# Mutating a minibinder against a Bacteroidales UPF0102 protein

The target is UPF0102 protein SAMN05660349_03009, or possibly one domain of it: MITFVQIIHMATHNITGKEGEAFARQYLEDKGYRILHCNWRYRHKELDIVASDGKELVVVEVKTRSDNYLVSPLESVDAAKIKCIVSAADVYARKFNVDLSIRFDIIAVVKCADGYRAEHIEDAFYAPLRK

The starting binder has 93 residues: SRRKKLEEEAIKKIKELADEFNKDLKEAFKEFRKDPDPSKSEELLIKNVLKLLDKYFDKVYDLIENFPSSVFLKLISIAVDLAEEIIKDVLNQ

Backbone model:
């Protein structure tokens, strides 16, 4: 009983995320970005969207909501996730011999009754300084 | 038009991928019902359903990645609608 409700909830969230990622791709292309990869997976590394604006490699994390509330990107992205994204971007840049600086963006997508809304936060976070 | 024909062919192939997802989902659910310890098997079932969704969408992405973004979004939305109907049908049985 409870398993069915839990499975439906988790599956619905996953499915909404797939639409949000597809919308974010279209949104970025409409703004003039070149999309390099979507849903990039290499070993245990994942990146939602990798794009370029001609000057930078832009790594975009997509956050999708279905309830019409916008959550601050900074409030919804924890330090562990930032570390994972930065690590994955480093692997991507080495694998594809990228010689551009890396910018990290967030796109928050809200699924509305008649379409999608997006908020694009450029330079949403930075790679932590390291030795 | 040629583009319209390619889009229709993609929809047909998405439906075939959805049929494969349906079969895999039913098998995962059948395996869940065989397990005498449902608390542990519930977590495994959730994990397997999410894995099957990832597999389905990975195949859809591979199929449609070269379409223009507006067509890509339309085709993803069709794939999403099919998956939602399948999950609802299987889990309500």
């Amino acid at each position: 009983m409870i398993t069915f409700v839990q499975i439906i909830h988790m599956a619905t969230h996953n499915i909404t995320g797939k639409e949000g990622e597809a919308f974010a791709r279209q949104y970025l292309e409409d703004k003039g970005y070149r999309i390099l990869h979507c849903n990039w997976r290499y070993r245990h590394k994942e990146l939602d969207i990798v794009a370029s604006d001609g000057k930078e490699l832009v790594v975009v994390e997509v956050k999708t909501r279905s309830d019409n509330y916008l959550v601050s990107p900074l409030e919804s992205v924890d330090a562990a996730k930032i570390k994972c994204i930065v690590s994955a971007a480093d692997v991507y840049a080495r694998k594809f011999n990228v010689d551009l600086s890396i910018r990290f963006d967030i796109i928050a997508v809200v699924k509305c009754a008649d379409g999608y809304r997006a908020e694009h936060i450029e330079d949403a976070f930075y790679a932590p300084l390291r030795k | 038009s040629r583009r319209k024909k390619l889009e229709e062919e993609a929809i047909k192939k998405i439906k075939e991928l959805a049929d494969e997802f349906n079969k895999d989902l039913k098998e995962a659910f059948k395996e869940f019902r065989k397990d005498p310890d449902p608390s542990k098997s519930e977590e495994l079932l959730i994990k397997n359903v999410l894995k099957l969704l990832d597999k389905y969408f990975d195949k859809v992405y591979d199929l449609i990645e070269n379409f223009p973004s507006s067509v890509f979004l339309k085709l993803i939305s069709i794939a999403v609608d099919l998956a939602e109907e399948i999950i609802k049908d299987v889990l309500n049985q």

The target site is mostly helical. It runs from a hydrophobic stretch (Phe4, Ile7, Met10, Ile15) to a more polar one, where Lys18, Glu19, Arg25 and Glu29 surround Ala22, with Asn39 and Arg41 alongside. The binder covers it mainly with its second and third helices.

All structures and effects on binding here come from prediction, not laboratory measurement. Each candidate carries binder mutations and is compared with the reference, the best design so far.

## p.Glu42Asp/p.Leu73Met

Introducing p.Glu42Asp/p.Leu73Met is predicted to lower binding. In the reference, Glu42 hydrogen-bonds to target Thr3, and Leu73 rests on target Ala22 and Phe23. Aspartate has less reach and methionine is more flexible, but the candidate cannot be placed reliably enough to test either explanation.

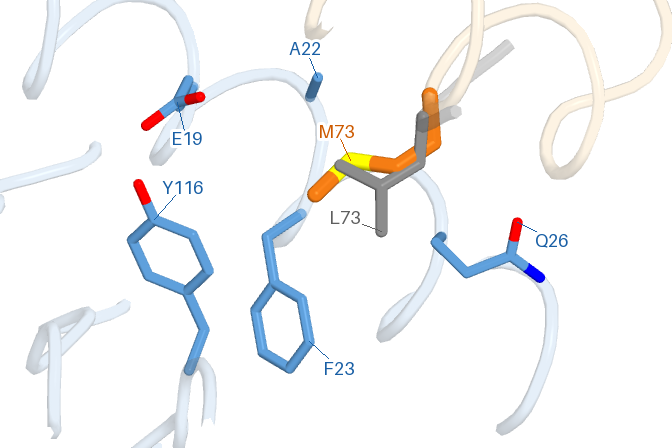
Binder p.Leu73Met near target Ala22 and Phe23, with the old side chain gray, the new one orange and target residues blue. Only one of the repeated predictions is pictured each time, with dashes for its possible hydrogen bonds; the text follows the consensus of the predictions, so the two can differ.

## p.Ile76Tyr/p.Ser77Tyr

With p.Ile76Tyr/p.Ser77Tyr, the complex is expected to form less readily. Ile76 lies against target Glu19 and Ala22, while Ser77 grazes target Glu19 and Tyr116. Two large rings may crowd this spot, though no dependable pose emerges.

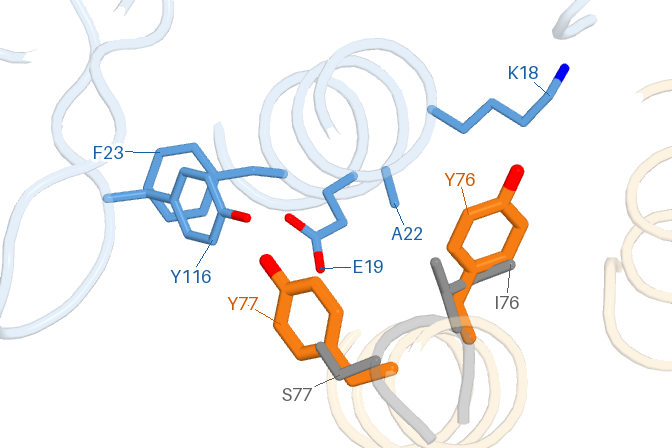
Binder p.Ile76Tyr/p.Ser77Tyr near target Glu19, Ala22 and Tyr116.

## p.Asp58Gln/p.Phe72Tyr

Grafting p.Asp58Gln/p.Phe72Tyr onto the reference improves its predicted grip. Tyr72 keeps the ring against target Ala22 and Arg25, adding a hydroxyl that may suit the polar surroundings. Gln58 merely leans on target Arg41, giving up aspartate's salt bridge there and its hydrogen bond to target Asn39. Binder Asp54 also loses its bridge to target Lys18, so the contacts do not explain the gain. Both mutations carry forward.

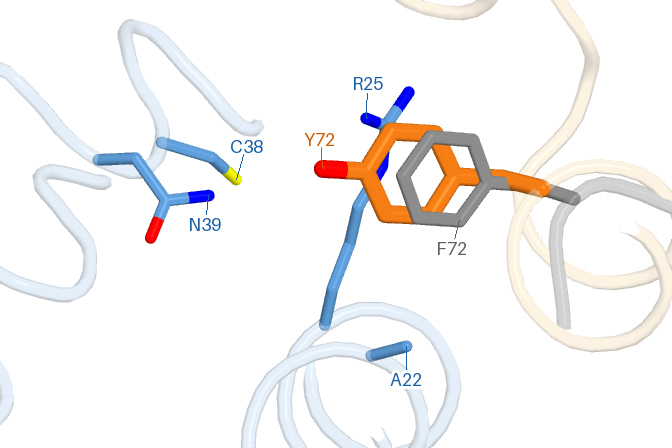
Binder p.Phe72Tyr beside target Ala22, Arg25 and Asn39.

## p.Leu45Phe/p.Ser69Lys

Introducing p.Leu45Phe/p.Ser69Lys sharply lowers predicted binding and leaves the pose uncertain. Leu45 ordinarily touches target Ile7, and Ser69 hydrogen-bonds to target Arg25 and Glu29. Both replacements are larger, and lysine may also be repelled by the arginine.

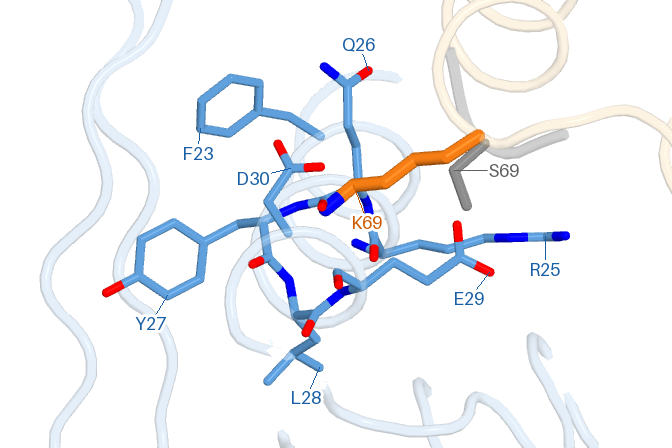
Binder p.Ser69Lys, overlaid on the reference pose, near target Arg25, Gln26 and Glu29.

## p.Leu53Phe/p.Gln58Arg

With p.Leu53Phe/p.Gln58Arg, the modelled complex forms less readily. Phe53 meets target Ala11 and Ile15, as leucine does. Arg58 gains a hydrogen bond to the backbone of target Asn39 but brings positive charge close to target Arg41, a plausible cost. Binder Ile46 also loses touch with target Met10.

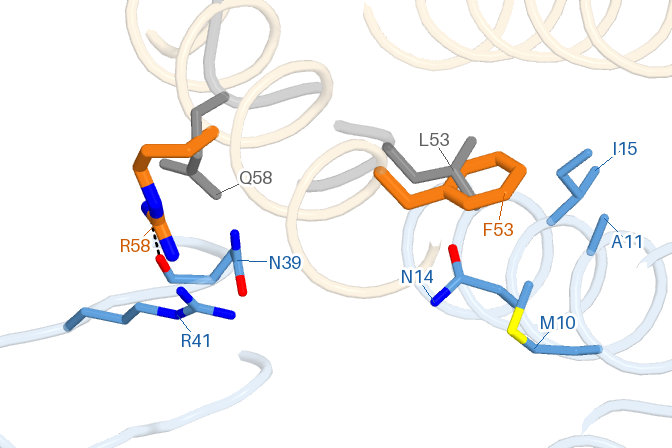
Binder p.Leu53Phe/p.Gln58Arg near target Ala11, Ile15, Asn39 and Arg41.

## p.Leu50Asn/p.Tyr61Thr

Adding p.Leu50Asn/p.Tyr61Thr loosens the predicted grip. Where Leu50 only brushes the target, Asn50 contacts its Met10 and hydrogen-bonds to its Asn14. Thr61 replaces ring packing on target Asn39 with a hydrogen bond. Nearby packing rearranges, and binder Asp54 loses its bridge to target Arg41. New hydrogen bonds need not repay such losses, since polar groups must shed water to form them.

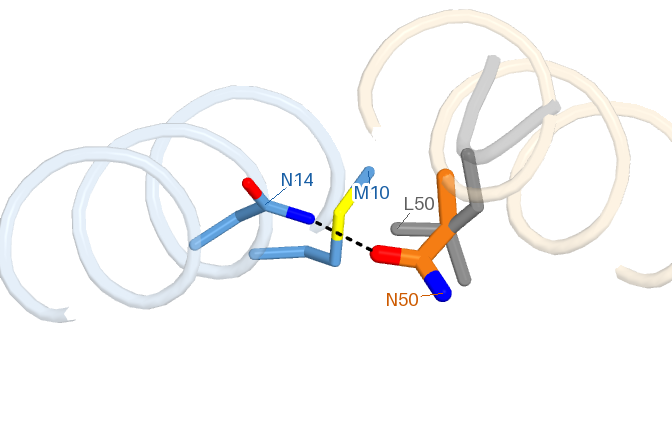
Binder p.Leu50Asn beside target Met10 and Asn14.

## p.Leu50Asp/p.Phe57Gln

Introducing p.Leu50Asp/p.Phe57Gln is expected to lower binding greatly, and no trustworthy pose results. The pair puts a charge near target Met10 and removes the ring that lies on target Lys18. Losing two hydrophobic side chains from the second helix is a likely cause.

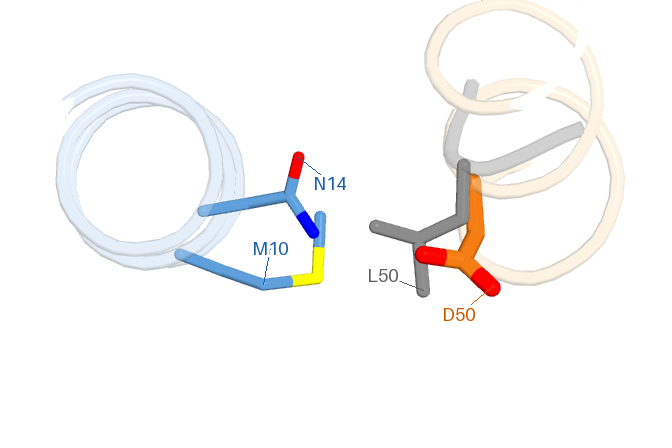
Binder p.Leu50Asp, overlaid on the reference pose, near target Met10 and Asn14.

## p.Glu65Asp/p.Tyr72Phe

With p.Glu65Asp/p.Tyr72Phe, the complex is predicted to form less readily. Asp65 keeps the backbone hydrogen bond to target Arg25 and adds a salt bridge, while Phe72 retains the packing on target Ala22 and Arg25. These contacts offer no clear reason for the decline. It fits a preference for tyrosine at 72, without isolating it.

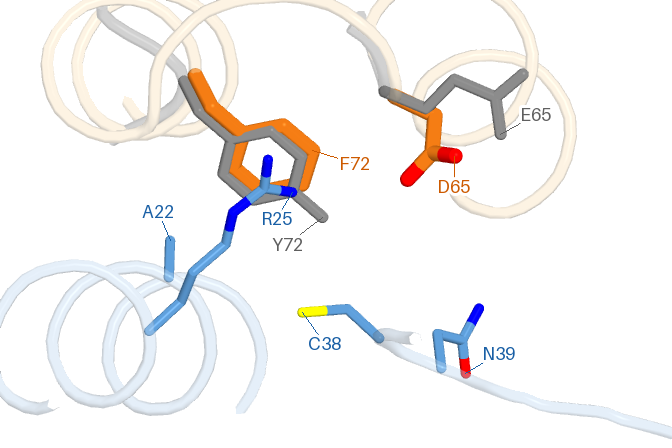
Binder p.Glu65Asp/p.Tyr72Phe around target Ala22 and Arg25.

## p.Ile46Ala/p.Ile76Val

Grafting p.Ile46Ala/p.Ile76Val onto the reference tightens its computed grip. Ala46 still reaches target Ile7 and Met10. Val76 keeps target Lys18 and Ala22 but releases Glu19, and binder Tyr72 gains a hydrogen bond to target Asn39. Smaller side chains may let the helices settle more comfortably. The pair joins the reference.

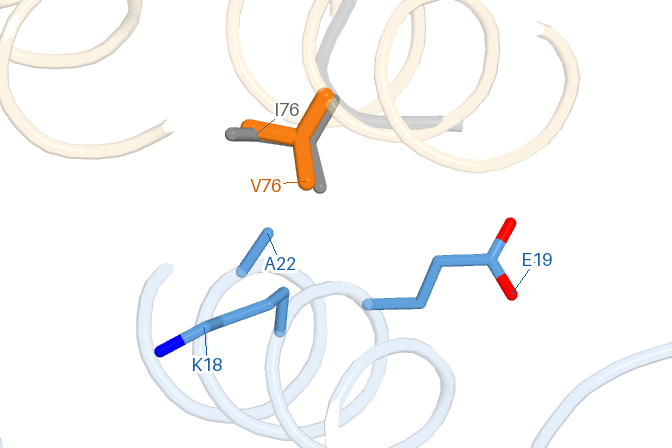
Binder p.Ile76Val facing target Lys18, Glu19 and Ala22.

## p.Phe32Tyr/p.Val80Gly

Introducing p.Phe32Tyr/p.Val80Gly raises predicted binding substantially. Tyr32 preserves the contact with target Phe4, while Gly80 hardly meets target Ile15 and Glu19, which valine presses against. Binder Val49, Phe57 and Lys88 now reach target Ile7, Ile15 and Ile8, respectively, although binder Val76 and Ser77 each lose a contact. Glycine usually destabilizes helices, but here it may make room for closer packing. Both mutations are retained, and the credit cannot be divided.

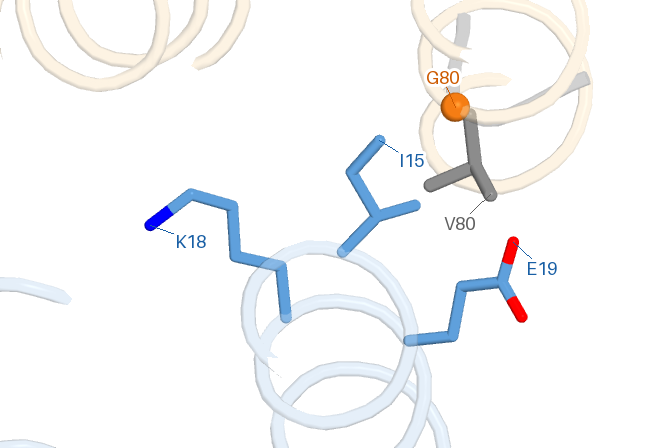
Binder p.Val80Gly facing target Ile15, Lys18 and Glu19.

## p.Glu42His/p.Tyr72Asp

With p.Glu42His/p.Tyr72Asp, the modelled complex forms far less readily. His42 leaves target Thr3 for Ile2 and Phe4. Asp72 trades ring packing for a salt bridge with target Arg25, and binder Glu65 and Phe67 lose their backbone hydrogen bonds to that arginine. Charge pairing may be a poor substitute for the ring.

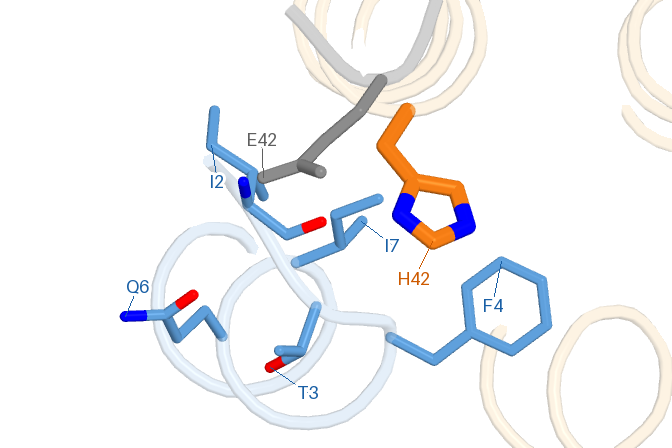
Binder p.Glu42His near target Ile2, Thr3 and Phe4.

## p.Ser69Arg/p.Lys88Glu

Adding p.Ser69Arg/p.Lys88Glu greatly loosens the predicted grip. Arg69 forms a salt bridge with target Asp30 but abandons serine's hydrogen bonds to target Arg25 and Glu29. Glu88 makes no lasting contact, whereas lysine lies on target Ile8. The new bridge apparently cannot cover these losses.

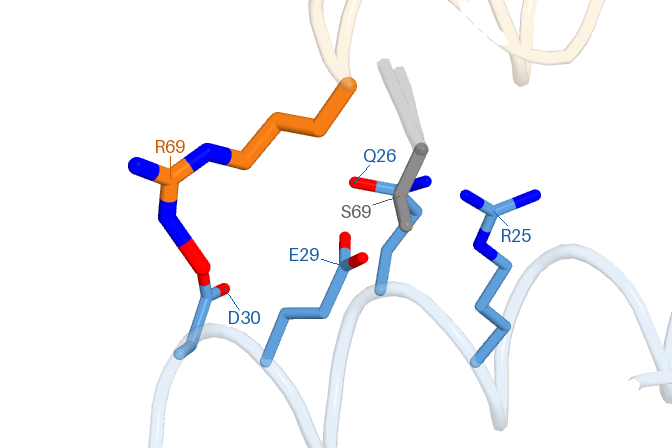
Binder p.Ser69Arg near target Arg25, Glu29 and Asp30.

## p.Ser69Leu/p.Leu73Phe

Introducing p.Ser69Leu/p.Leu73Phe lowers computed binding steeply. Phe73 extends beyond target Ala22 and Phe23 to Glu19, Gln26 and Tyr116, but the Leu69 side chain cannot hydrogen-bond and only skims target Arg25 and Glu29. Binder Phe67 also loses its backbone bond to that arginine. Serine's polar anchoring may matter more than the extra packing.

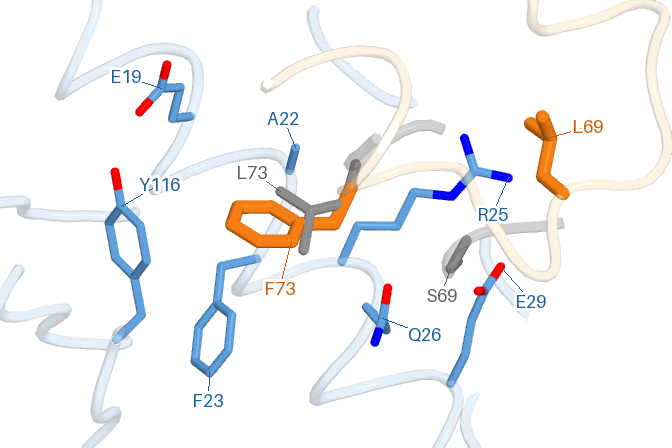
Binder p.Ser69Leu/p.Leu73Phe near target Ala22, Phe23, Arg25 and Glu29.

## p.Phe57Val/p.Val76Tyr

With p.Phe57Val/p.Val76Tyr, the complex is expected to form much less readily, and its arrangement is unresolved. Valine probably cannot span target Ile15 and Lys18 as Phe57 does. Tyrosine at 76 may again be too bulky against target Glu19 and Ala22.

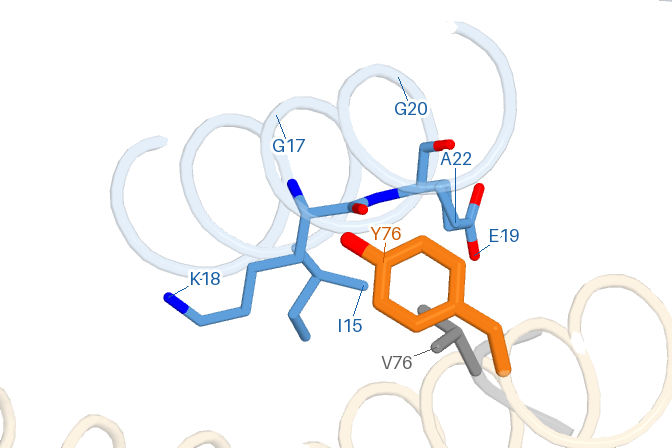
Binder p.Val76Tyr, overlaid on the reference pose, near target Lys18, Glu19 and Ala22.

## p.Tyr61Lys/p.Ser77Met

Grafting p.Tyr61Lys/p.Ser77Met onto the reference weakens its predicted grip. Lys61 stays on target Asn39 and forms a salt bridge with target Glu21, while Met77 makes fuller contact with target Glu19 than serine does. Binder Gln58, however, leaves target Arg41. The missing ring or the added bulk could be responsible.

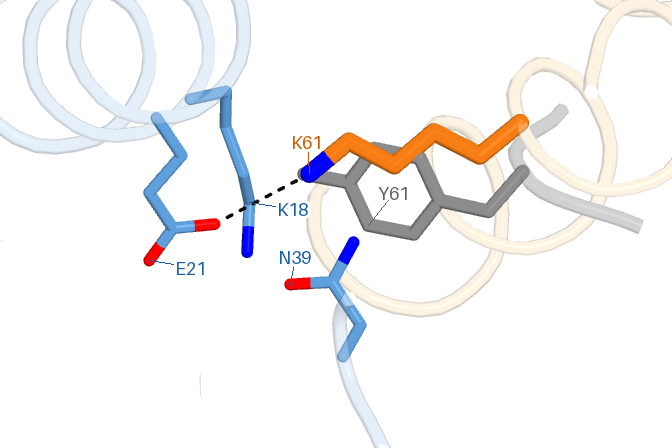
Binder p.Tyr61Lys near target Lys18, Glu21 and Asn39.

## p.Tyr32Arg/p.Leu45Met

Introducing p.Tyr32Arg/p.Leu45Met leaves predicted binding essentially intact. Arg32 takes over the contact with target Phe4, and Met45 the one with target Ile7. Long, flexible side chains seem able to supply similar packing here. With no clear gain, the reference stays.

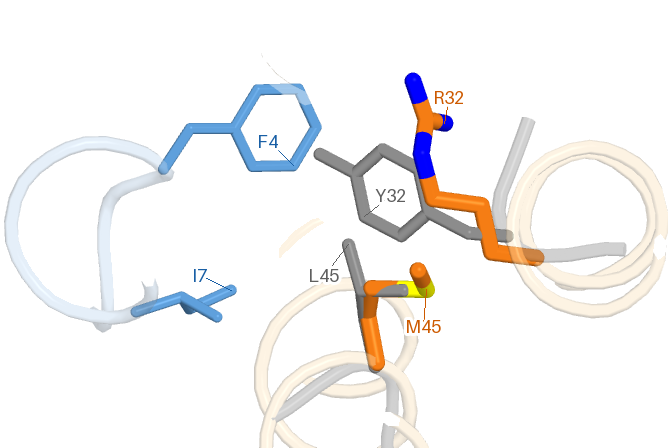
Binder p.Tyr32Arg/p.Leu45Met beside target Phe4 and Ile7.

## p.Leu73Val/p.Glu84Ile

With p.Leu73Val/p.Glu84Ile, the modelled complex forms about as readily. Val73 keeps target Ala22 and exchanges Phe23 for Gln26. Ile84 widens glutamate's contact with target Ile15 to include Ala11 and Thr12. The mutations may each be neutral or may offset each other, and neither is adopted.

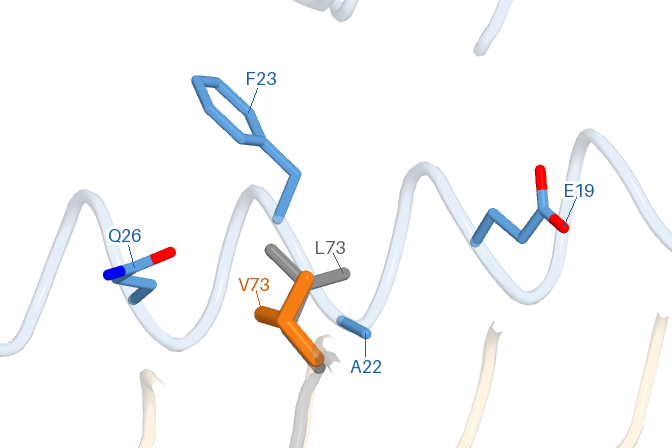
Binder p.Leu73Val near target Ala22, Phe23 and Gln26.

## p.Leu73Gly/p.Glu84Ile

Adding p.Leu73Gly/p.Glu84Ile severely loosens the computed grip. Ile84 makes the same contacts as in the previous candidate, which differs only at 73, so the drop traces to glycine replacing valine. Gly73 leaves target Ala22 and scarcely reaches target Gln26, while binder Glu65 and Phe67 lose their backbone bonds to target Arg25. A side chain here seems necessary, for packing, helix stability or both.

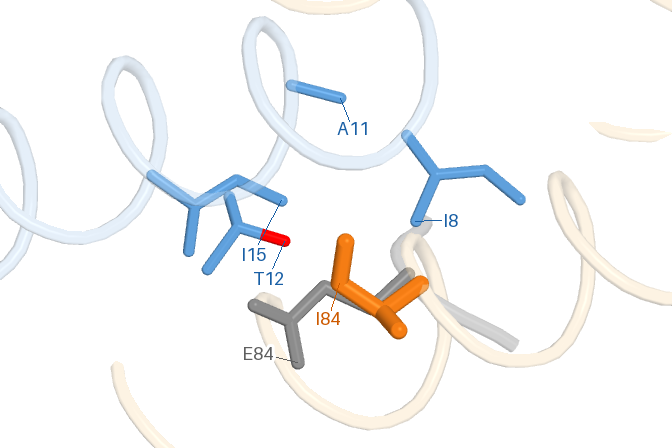
Binder p.Glu84Ile near target Ala11, Thr12 and Ile15.

## p.Leu50Ile/p.Tyr61Asp

Introducing p.Leu50Ile/p.Tyr61Asp is predicted to lower binding. Ile50 keeps the contacts leucine now makes with target Met10 and Asn14, but Asp61 largely withdraws from target Asn39. Binder Asp54 switches to target Asn14 and Lys18, and both it and Gln58 release target Arg41. Losing the tyrosine ring may unsettle this edge of the interface.

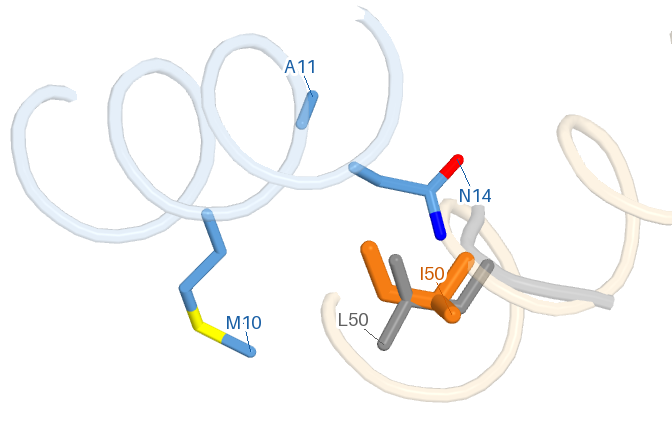
Binder p.Leu50Ile near target Met10, Ala11 and Asn14.

## The final design

The best design carries p.Phe32Tyr/p.Ile46Ala/p.Asp58Gln/p.Phe72Tyr/p.Ile76Val/p.Val80Gly. It is predicted to bind far better than the start, with a confidently modelled interface.

Its sequence is: SRRKKLEEEAIKKIKELADEFNKDLKEAFKEYRKDPDPSKSEELLAKNVLKLLDKYFQKVYDLIENFPSSVYLKLVSIAGDLAEEIIKDVLNQ

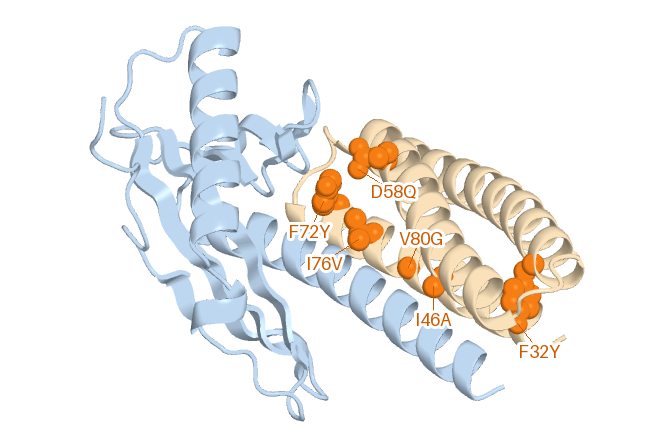
The final complex, with the target pale blue, the binder pale orange and side chains that differ from the start shown as orange spheres.

## What this target wants

The predictions favor hydrophobic coverage from target Phe4 to Ile15, supplied by binder Phe29, Tyr32, Leu45, Val49, Leu50, Leu53, Phe57 and Leu91. They also favor small residues at binder 46, 76 and 80, and leucine or valine at 73, opposite target Ala22.

At the polar end, the preferred binder has tyrosines at 61 and 72, a small hydrogen-bonding serine at 69, and backbone bonds from 65 and 67 to target Arg25. Binder Asp54 and neutral Gln58 hold target Arg41, while Glu42 bonds to target Thr3 at the opposite end.

The predictions discourage bulk at binder 69 and 76, glycine at 73, positive charge beside target Arg41, and removing the rings at 57, 61 or 72, even in exchange for a salt bridge. Most of these preferences rest on paired mutations, so the glycine at 73 is the most clearly isolated case.